User: What chemical problem does this site on RelE, a toxin-antitoxin protein from Alphaproteobacteria, pose for a nanobody? Here are the sequences, each numbered sequentially along its chain.

Target: MSKPLHTVVETPDYVADAKRAGTTEAERQRSVDTYAKTPDYGDEIQGSGGFRKGRVAGRGKGRSGGYRVVSIYLDETTPVFLVAVLSKGDRENFTDAEVAEFKKVATAIKSARRRSKQR

Starting nanobody: DVQLVESGGGLVQAGGSLRVSCAASGRTSGIKAMGWFRQAPGKEREFVAAISWSDGSTYYADSVKGRFTISRDSAKNTVYLQMNSLKPEDTAVYYCAALSINLYYLLHLDELYSYWGQGTQVTVSS

Folding the sequences together gives this model.
Amino acid sequence: MSKPLHTVVETPDYVADAKRAGTTEAERQRSVDTYAKTPDYGDEIQGSGGFRKGRVAGRGKGRSGGYRVVSIYLDETTPVFLVAVLSKGDRENFTDAEVAEFKKVATAIKSARRRSKQR
Amino acid sequence: DVQLVESGGGLVQAGGSLRVSCAASGRTSGIKAMGWFRQAPGKEREFVAAISWSDGSTYYADSVKGRFTISRDSAKNTVYLQMNSLKPEDTAVYYCAALSINLYYLLHLDELYSYWGQGTQVTVSS
Repeated sequence: MSKPLHTVVETPDYVADAKRAGTTEAERQRSVDTYAKTPDYGDEIQGSGGFRKGRVAGRGKGRSGGYRVVSIYLDETTPVFLVAVLSKGDRENFTDAEVAEFKKVATAIKSARRRSKQR
Repeated sequence: DVQLVESGGGLVQAGGSLRVSCAASGRTSGIKAMGWFRQAPGKEREFVAAISWSDGSTYYADSVKGRFTISRDSAKNTVYLQMNSLKPEDTAVYYCAALSINLYYLLHLDELYSYWGQGTQVTVSS
């Protein structure tokens, strides 16, 4: 029996980033398919509470020529959010301040889900 | 590293209008959405309105739809809340807030906002 697909949400900023990076609709669909099949795709950003970064291959460029996606995956019942595409000049690592902001967002989602379940 | 300053609050008669503003300064390039929350005495803070930076989409609490309009001036990093047909129950401290990660339809969740202003008082007399 095939593995069920995970819900993927393309955030407005992710869509804007992806278009600015010159991605095609086919490349964006491939990214969605990747996270739907493997919601924890990529490497966890340590200290972020669930944010991950991963490279999705671009057309004719292989993995090293693809674009870098920032996502958040928390659990099997929460959609994975595609949050950003990193620009060509961006550093490989996030600053402590950026990671702290990621952590705040992850914590906020978890808190909102607890309150929703308690109702 | 981001400062939000509200202005434009005051006293207004029921049925009247008021416009509040929020100016963002500091490291504003990371802002992805801004919104307004309000808190009346003895009540929890509640969502009023938000606007997405990337596509200009606007979101409103049901209690203010059709009466309030959020807008922005991206050149000045300023958002406005135009409040028409004001009612005594709109009396509250209005807070501007900003977030750096816009999770689409979750803009009503105050926990997602990392930066907050000091608030401006809006009082609607009967």

Reply: The binder has to cover greasy helix and strand surfaces, including target F51, F81, V105 and I109, while accommodating the charges of target D13, E101 and R115. It begins by doing this mostly with CDR3. All structures and outcomes here are computed, not measured.

User: The first round is L109K in CDR3, where the leucine rests against target A112. Would this make a poorer binder?

Reply: Yes, a poorer one is predicted, with no reliable pose. Lysine probably suits the alanine's methyl group less well and brings positive charge near target R115. The starting sequence remains the working design.

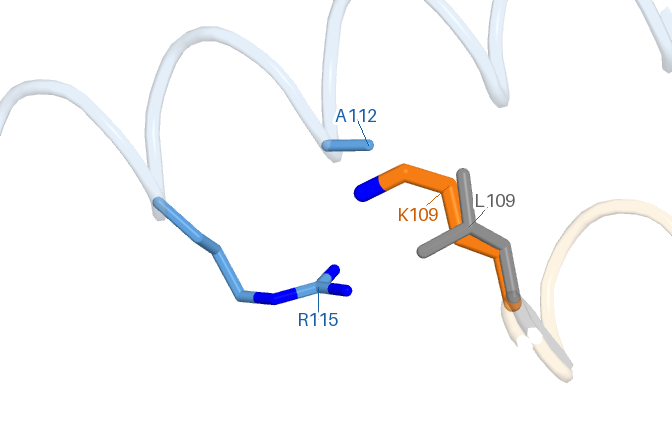
L109K overlaid on the earlier pose near target A112 and R115, with the old side chain gray, the new one orange and target residues blue. Each close-up shows one of several predicted models, with close polar atoms joined by dashes; the text goes by what most predictions agree on, which may be fewer bonds.

User: Binder I101, also in CDR3, sits against target F51, F102 and V105. Does I101Y hold on as well?

Reply: No, it is predicted to hold on far less well, and no dependable pose emerges. A large ring with a polar tip may not fit this greasy hollow.

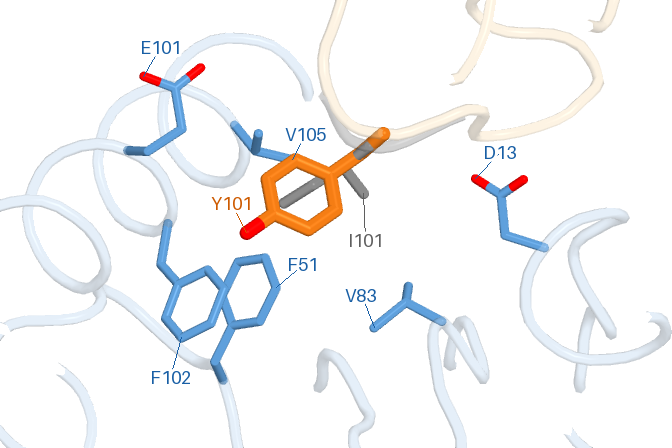
I101Y among target F51, V83, E101, F102 and V105.

User: Next is L99E/S100L/Y105F/L109I in CDR3. Binder L99 has no lasting contact, S100 hydrogen-bonds to target E101, Y105 grazes target V9, and L109 meets target A112. Before I order it, does it hurt?

Reply: Yes, predicted binding suffers badly. Without a trustworthy pose, the damage can't be traced to any one edit.

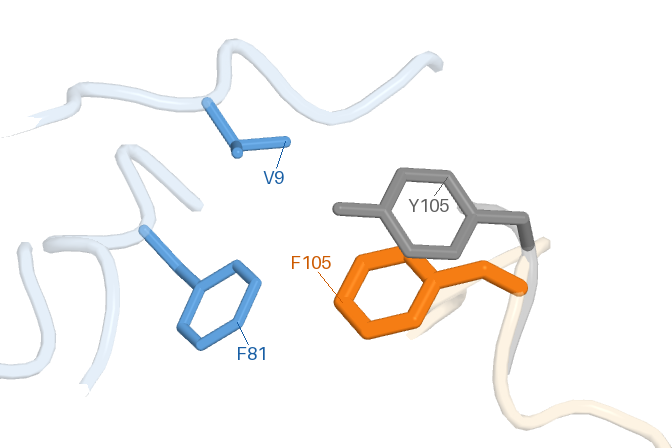
Y105F beside target V9 and F81.

User: I only have budget for improvements. Binder S54, in CDR2, just brushes target P12, D13 and A16. Does S54V qualify?

Reply: It qualifies; predicted binding goes up. Valine settles against target P12 and D13, and its methyl groups probably cover the proline ring better than a hydroxyl can. S54V joins the working design.

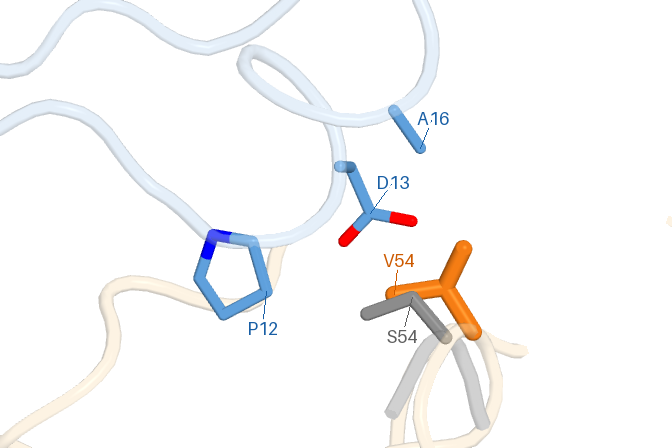
S54V facing target P12, D13 and A16.

User: Binder L103, in CDR3, lies against target F81 and I109. What happens with L103F?

Reply: Predicted binding drops sharply, and the pose becomes uncertain. Phenylalanine is also greasy, so the likely trouble is its wider, rigid ring.

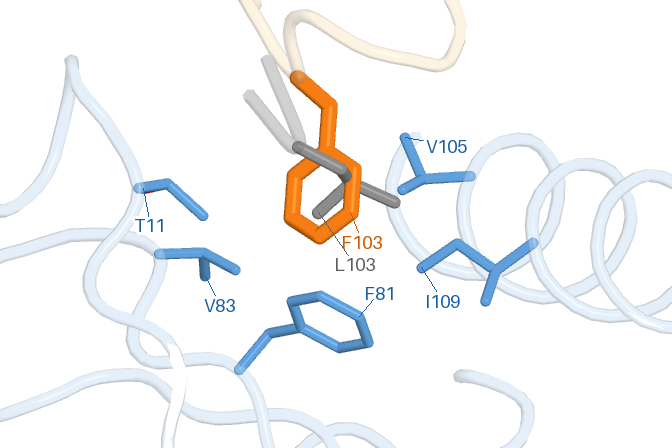
L103F among target T11, F81, V83, V105 and I109.

User: Does S52T/S100R/S114N/Y115E grip more tightly? Binder S52, in CDR2, skims target P12. In CDR3, S100 and S114 hydrogen-bond to target E101, which S100 also presses against, and Y115 has no stable contact.

Reply: Seemingly not; the modelled grip loosens. Binder R100 only grazes target E101, despite their opposite charges, and T52, N114 and E115 make no lasting contact. Losing the serines' hydrogen bonds may contribute, but the edits aren't separated.

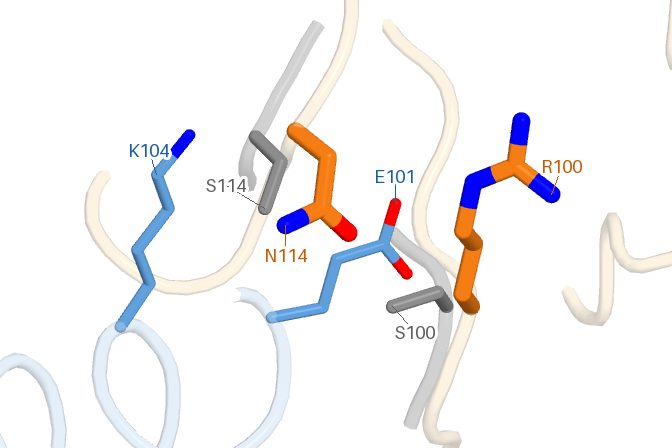
S100R and S114N near target E101 and K104.

User: Binder L112, in CDR3, leans on target A108. Suppose L112I were present. Would binding be poorer?

Reply: Yes, far poorer in the prediction. Isoleucine only brushes target V105, A108 and I109, while binder S100 stops packing against target E101 and binder L106 leaves target F81. Branching next to the backbone may push the loop out of position.

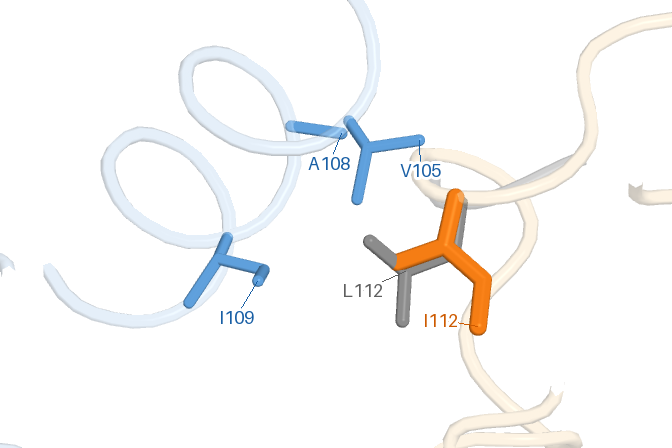
L112I beside target V105, A108 and I109.

User: Now S52A/N102Y/L106I/E111I. Binder S52 skims target P12. In CDR3, N102 grazes target T11, P12 and D13, L106 meets target F81, and E111 lies along target A108, A112 and R115, forming a salt bridge with the arginine. Does this variant hold on as well?

Reply: No, the computed hold is much weaker, with no credible pose. Isoleucine cannot keep the salt bridge, which is a plausible cost, though the other edits may share the blame.

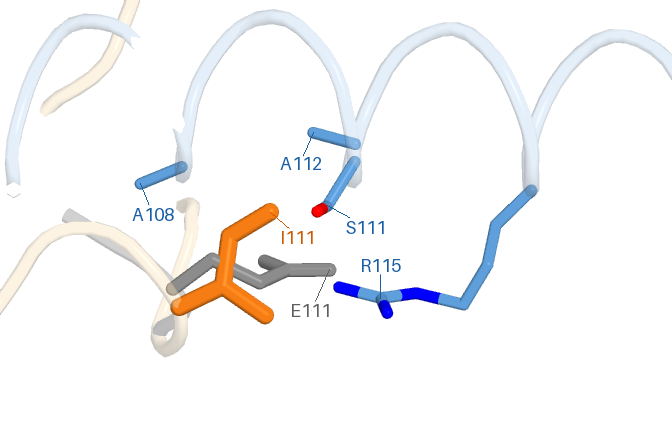
E111I placed on the earlier pose by target A108, S111, A112 and R115.

User: Would ordering I101W/L106V/D110Q/E111V cost me binding? Binder I101 nestles among target F51, V83, F102 and V105, L106 meets target F81, D110 brushes target R115, and E111 pairs with that arginine.

Reply: Yes, a large loss is predicted, and the pose is unresolved. Tryptophan may crowd the hollow, and removing both acids leaves target R115 without its nearby negative charges. Neither explanation is isolated.

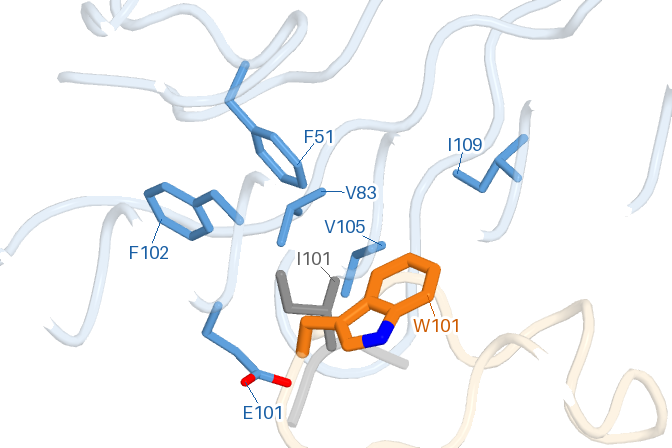
I101W superimposed on the earlier pose among target F51, V83, F102 and V105.

User: Does S52P/L103I/Y104R/L106S earn a place in my budget? Binder S52 skims target P12, L103 touches target F81 and I109, Y104 in CDR3 rests on target V9 and P12, and L106 meets target F81.

Reply: It doesn't; predicted binding falls steeply, leaving no convincing pose. The set makes a greasy stretch of CDR3 more polar and may stiffen CDR2, but the individual effects are unknown.

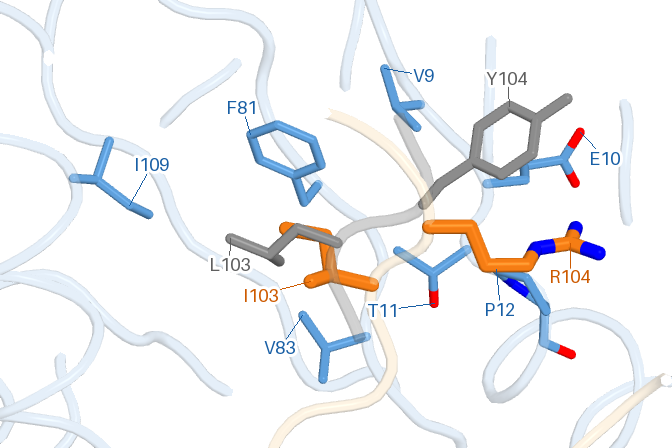
L103I and Y104R laid on the earlier pose near target V9, P12, F81 and I109.

User: What happens with S114N alone, replacing the serine that hydrogen-bonds to target E101?

Reply: Binding is expected to go down. Asparagine still bonds to target E101, but binder S100 no longer packs against that glutamate, and binder Y105 loses its hold on target F81. The longer side chain may shift the loop.

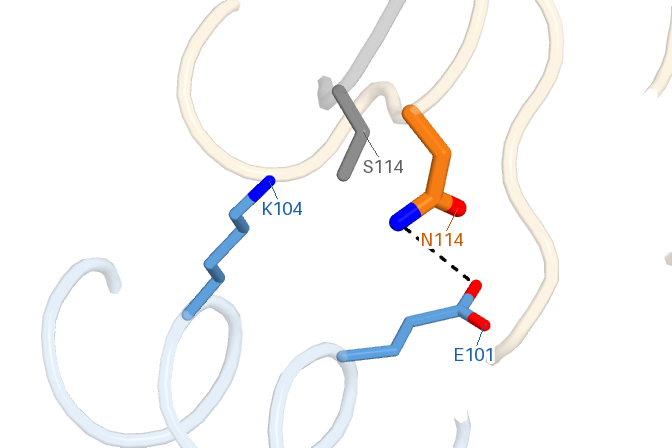
S114N near target E101 and K104.

User: Does L103I alone tighten the grip? The leucine touches target F81 and I109.

Reply: Seemingly not; the computed grip loosens. Isoleucine keeps target F81 but loses target I109. As the two side chains are isomers, shape probably matters here as well as size.

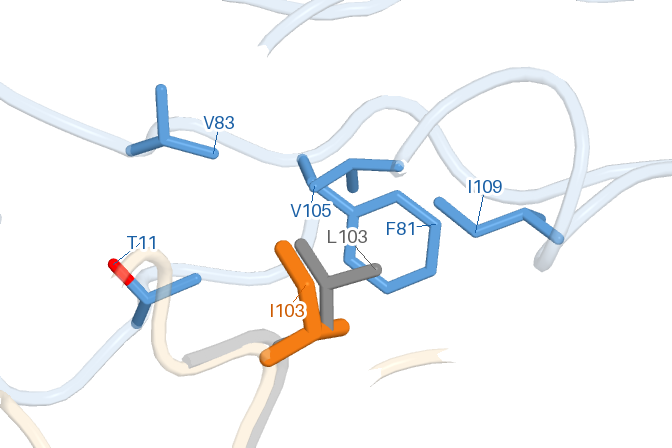
L103I among target T11, F81, V83, V105 and I109.

User: Take S52V/S100Q/L103W/S114P. Binder S52 skims target P12, S100 and S114 bond to target E101, and L103 meets target F81 and I109. Is the result a poorer binder?

Reply: Yes, much poorer by prediction, with no settled pose. Tryptophan may overfill the space at binder 103, as phenylalanine seems to, and proline has no hydroxyl to offer target E101. The causes remain entangled.

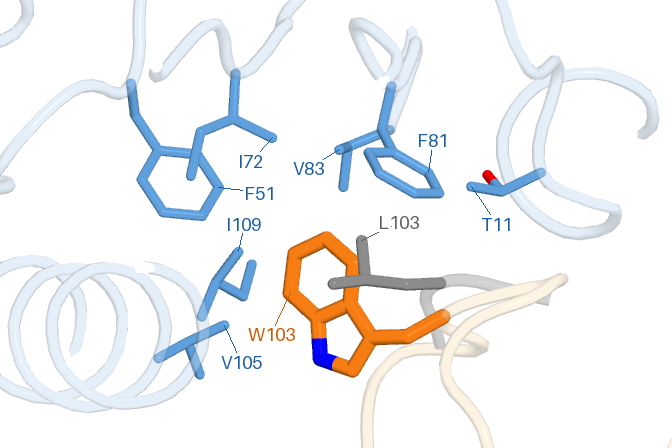
L103W surrounded by target T11, F51, I72, F81, V83, V105 and I109.

User: Does V54M/L103F/Y105V/L106I hold on as well as the working design? Binder V54 covers target P12 and D13, and L103, Y105 and L106 all touch target F81, with L103 also reaching target I109 and Y105 target V9.

Reply: No, its predicted hold is far weaker, and no pose is reliable. L103F does comparable harm alone, so it could account for this, and the other edits evidently don't rescue it.

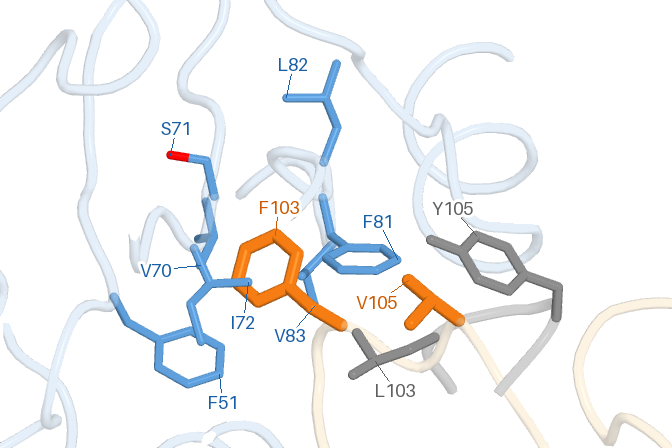
L103F and Y105V overlaid on the earlier pose near target F51, I72, F81 and V83.

User: Before I order G30S/S100I/L112A/S114N, does it hurt? Binder G30, in CDR1, has no lasting contact, S100 and S114 bond to target E101, and L112 leans on target A108.

Reply: No, it is predicted to help, and all four edits enter the working design. Binder I100 packs against target E101, F102 and V105, and N114 bonds to the backbone of target E101. Binder A112 lightly touches target K104, V105 and A108, while S30 makes no steady contact.

The interface also rearranges. Target E101 gains a salt bridge from binder R27 and a hydrogen bond from binder Y115. Binder L106 moves from target F81 to I109, binder Y104 leaves target P12, and binder Y105 leaves target V9. Perhaps the smaller alanine lets the loop resettle while isoleucine covers more greasy surface. No single edit can claim the gain, and since S114N is unfavorable alone, its effect may depend on its neighbors.

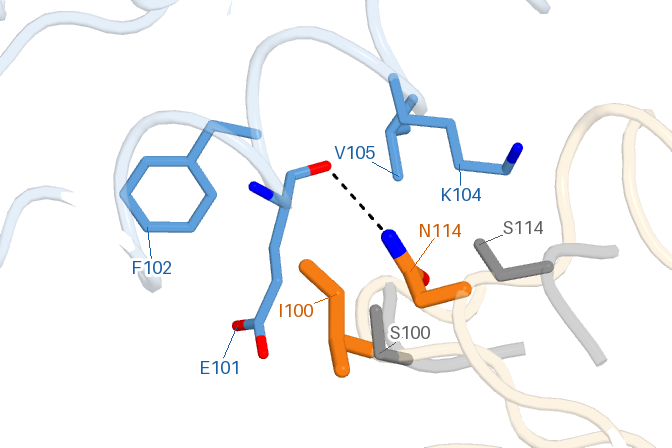
S100I and S114N beside target E101, F102, K104 and V105.

User: Binder Y104 now has no stable target contact. Is Y104E worth my budget?

Reply: It is; predicted binding rises, and the edit is kept. The glutamate makes no stable contact either, so the contacts don't explain the gain.

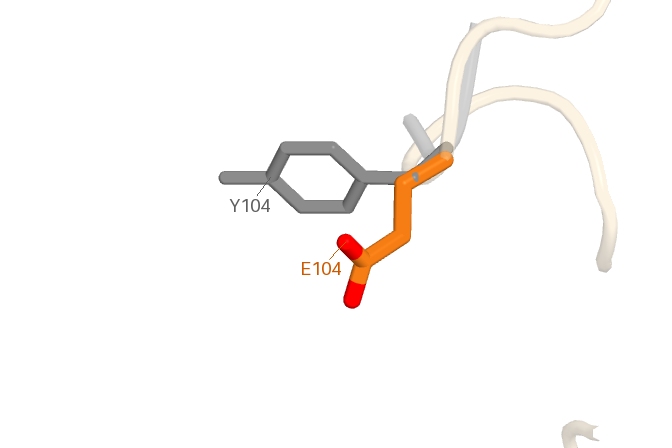
Y104E, with no target residue close enough to be drawn.

User: Which design is best overall?

Reply: The one carrying G30S/S54V/S100I/Y104E/L112A/S114N. It is predicted to bind far better than the start, with a confidently modelled interface.

Final nanobody: DVQLVESGGGLVQAGGSLRVSCAASGRTSSIKAMGWFRQAPGKEREFVAAISWVDGSTYYADSVKGRFTISRDSAKNTVYLQMNSLKPEDTAVYYCAALIINLEYLLHLDEAYNYWGQGTQVTVSS

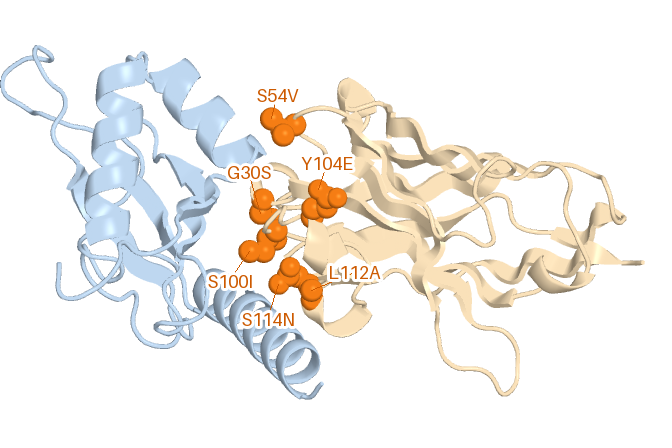
The final complex, with the target pale blue, the binder pale orange and side chains that differ from the start as orange spheres.

User: What does this target want from a binder?

Reply: The predictions favor a core of aliphatic side chains: binder I100 on target E101, F102 and V105, binder I101 on target F51, V83 and V105, binder L103 on target T11 and F81, and binder L106 on target I109. Binder Y105 adds cover for target F81, and binder V54 offers a small greasy surface to target P12 and D13, with binder K32 also against D13.

Around that core, they favor polar partners: binder R27, N114 and Y115 for target E101, and an acid at binder 111 for target R115. They disfavor aromatic rings at binder 101 and 103, isoleucine in place of leucine at 103 or 112, and lysine at 109. Alanine at 112 and asparagine at 114 are supported only within the set that introduces them, and glutamate at 104 only after the tyrosine has left the target.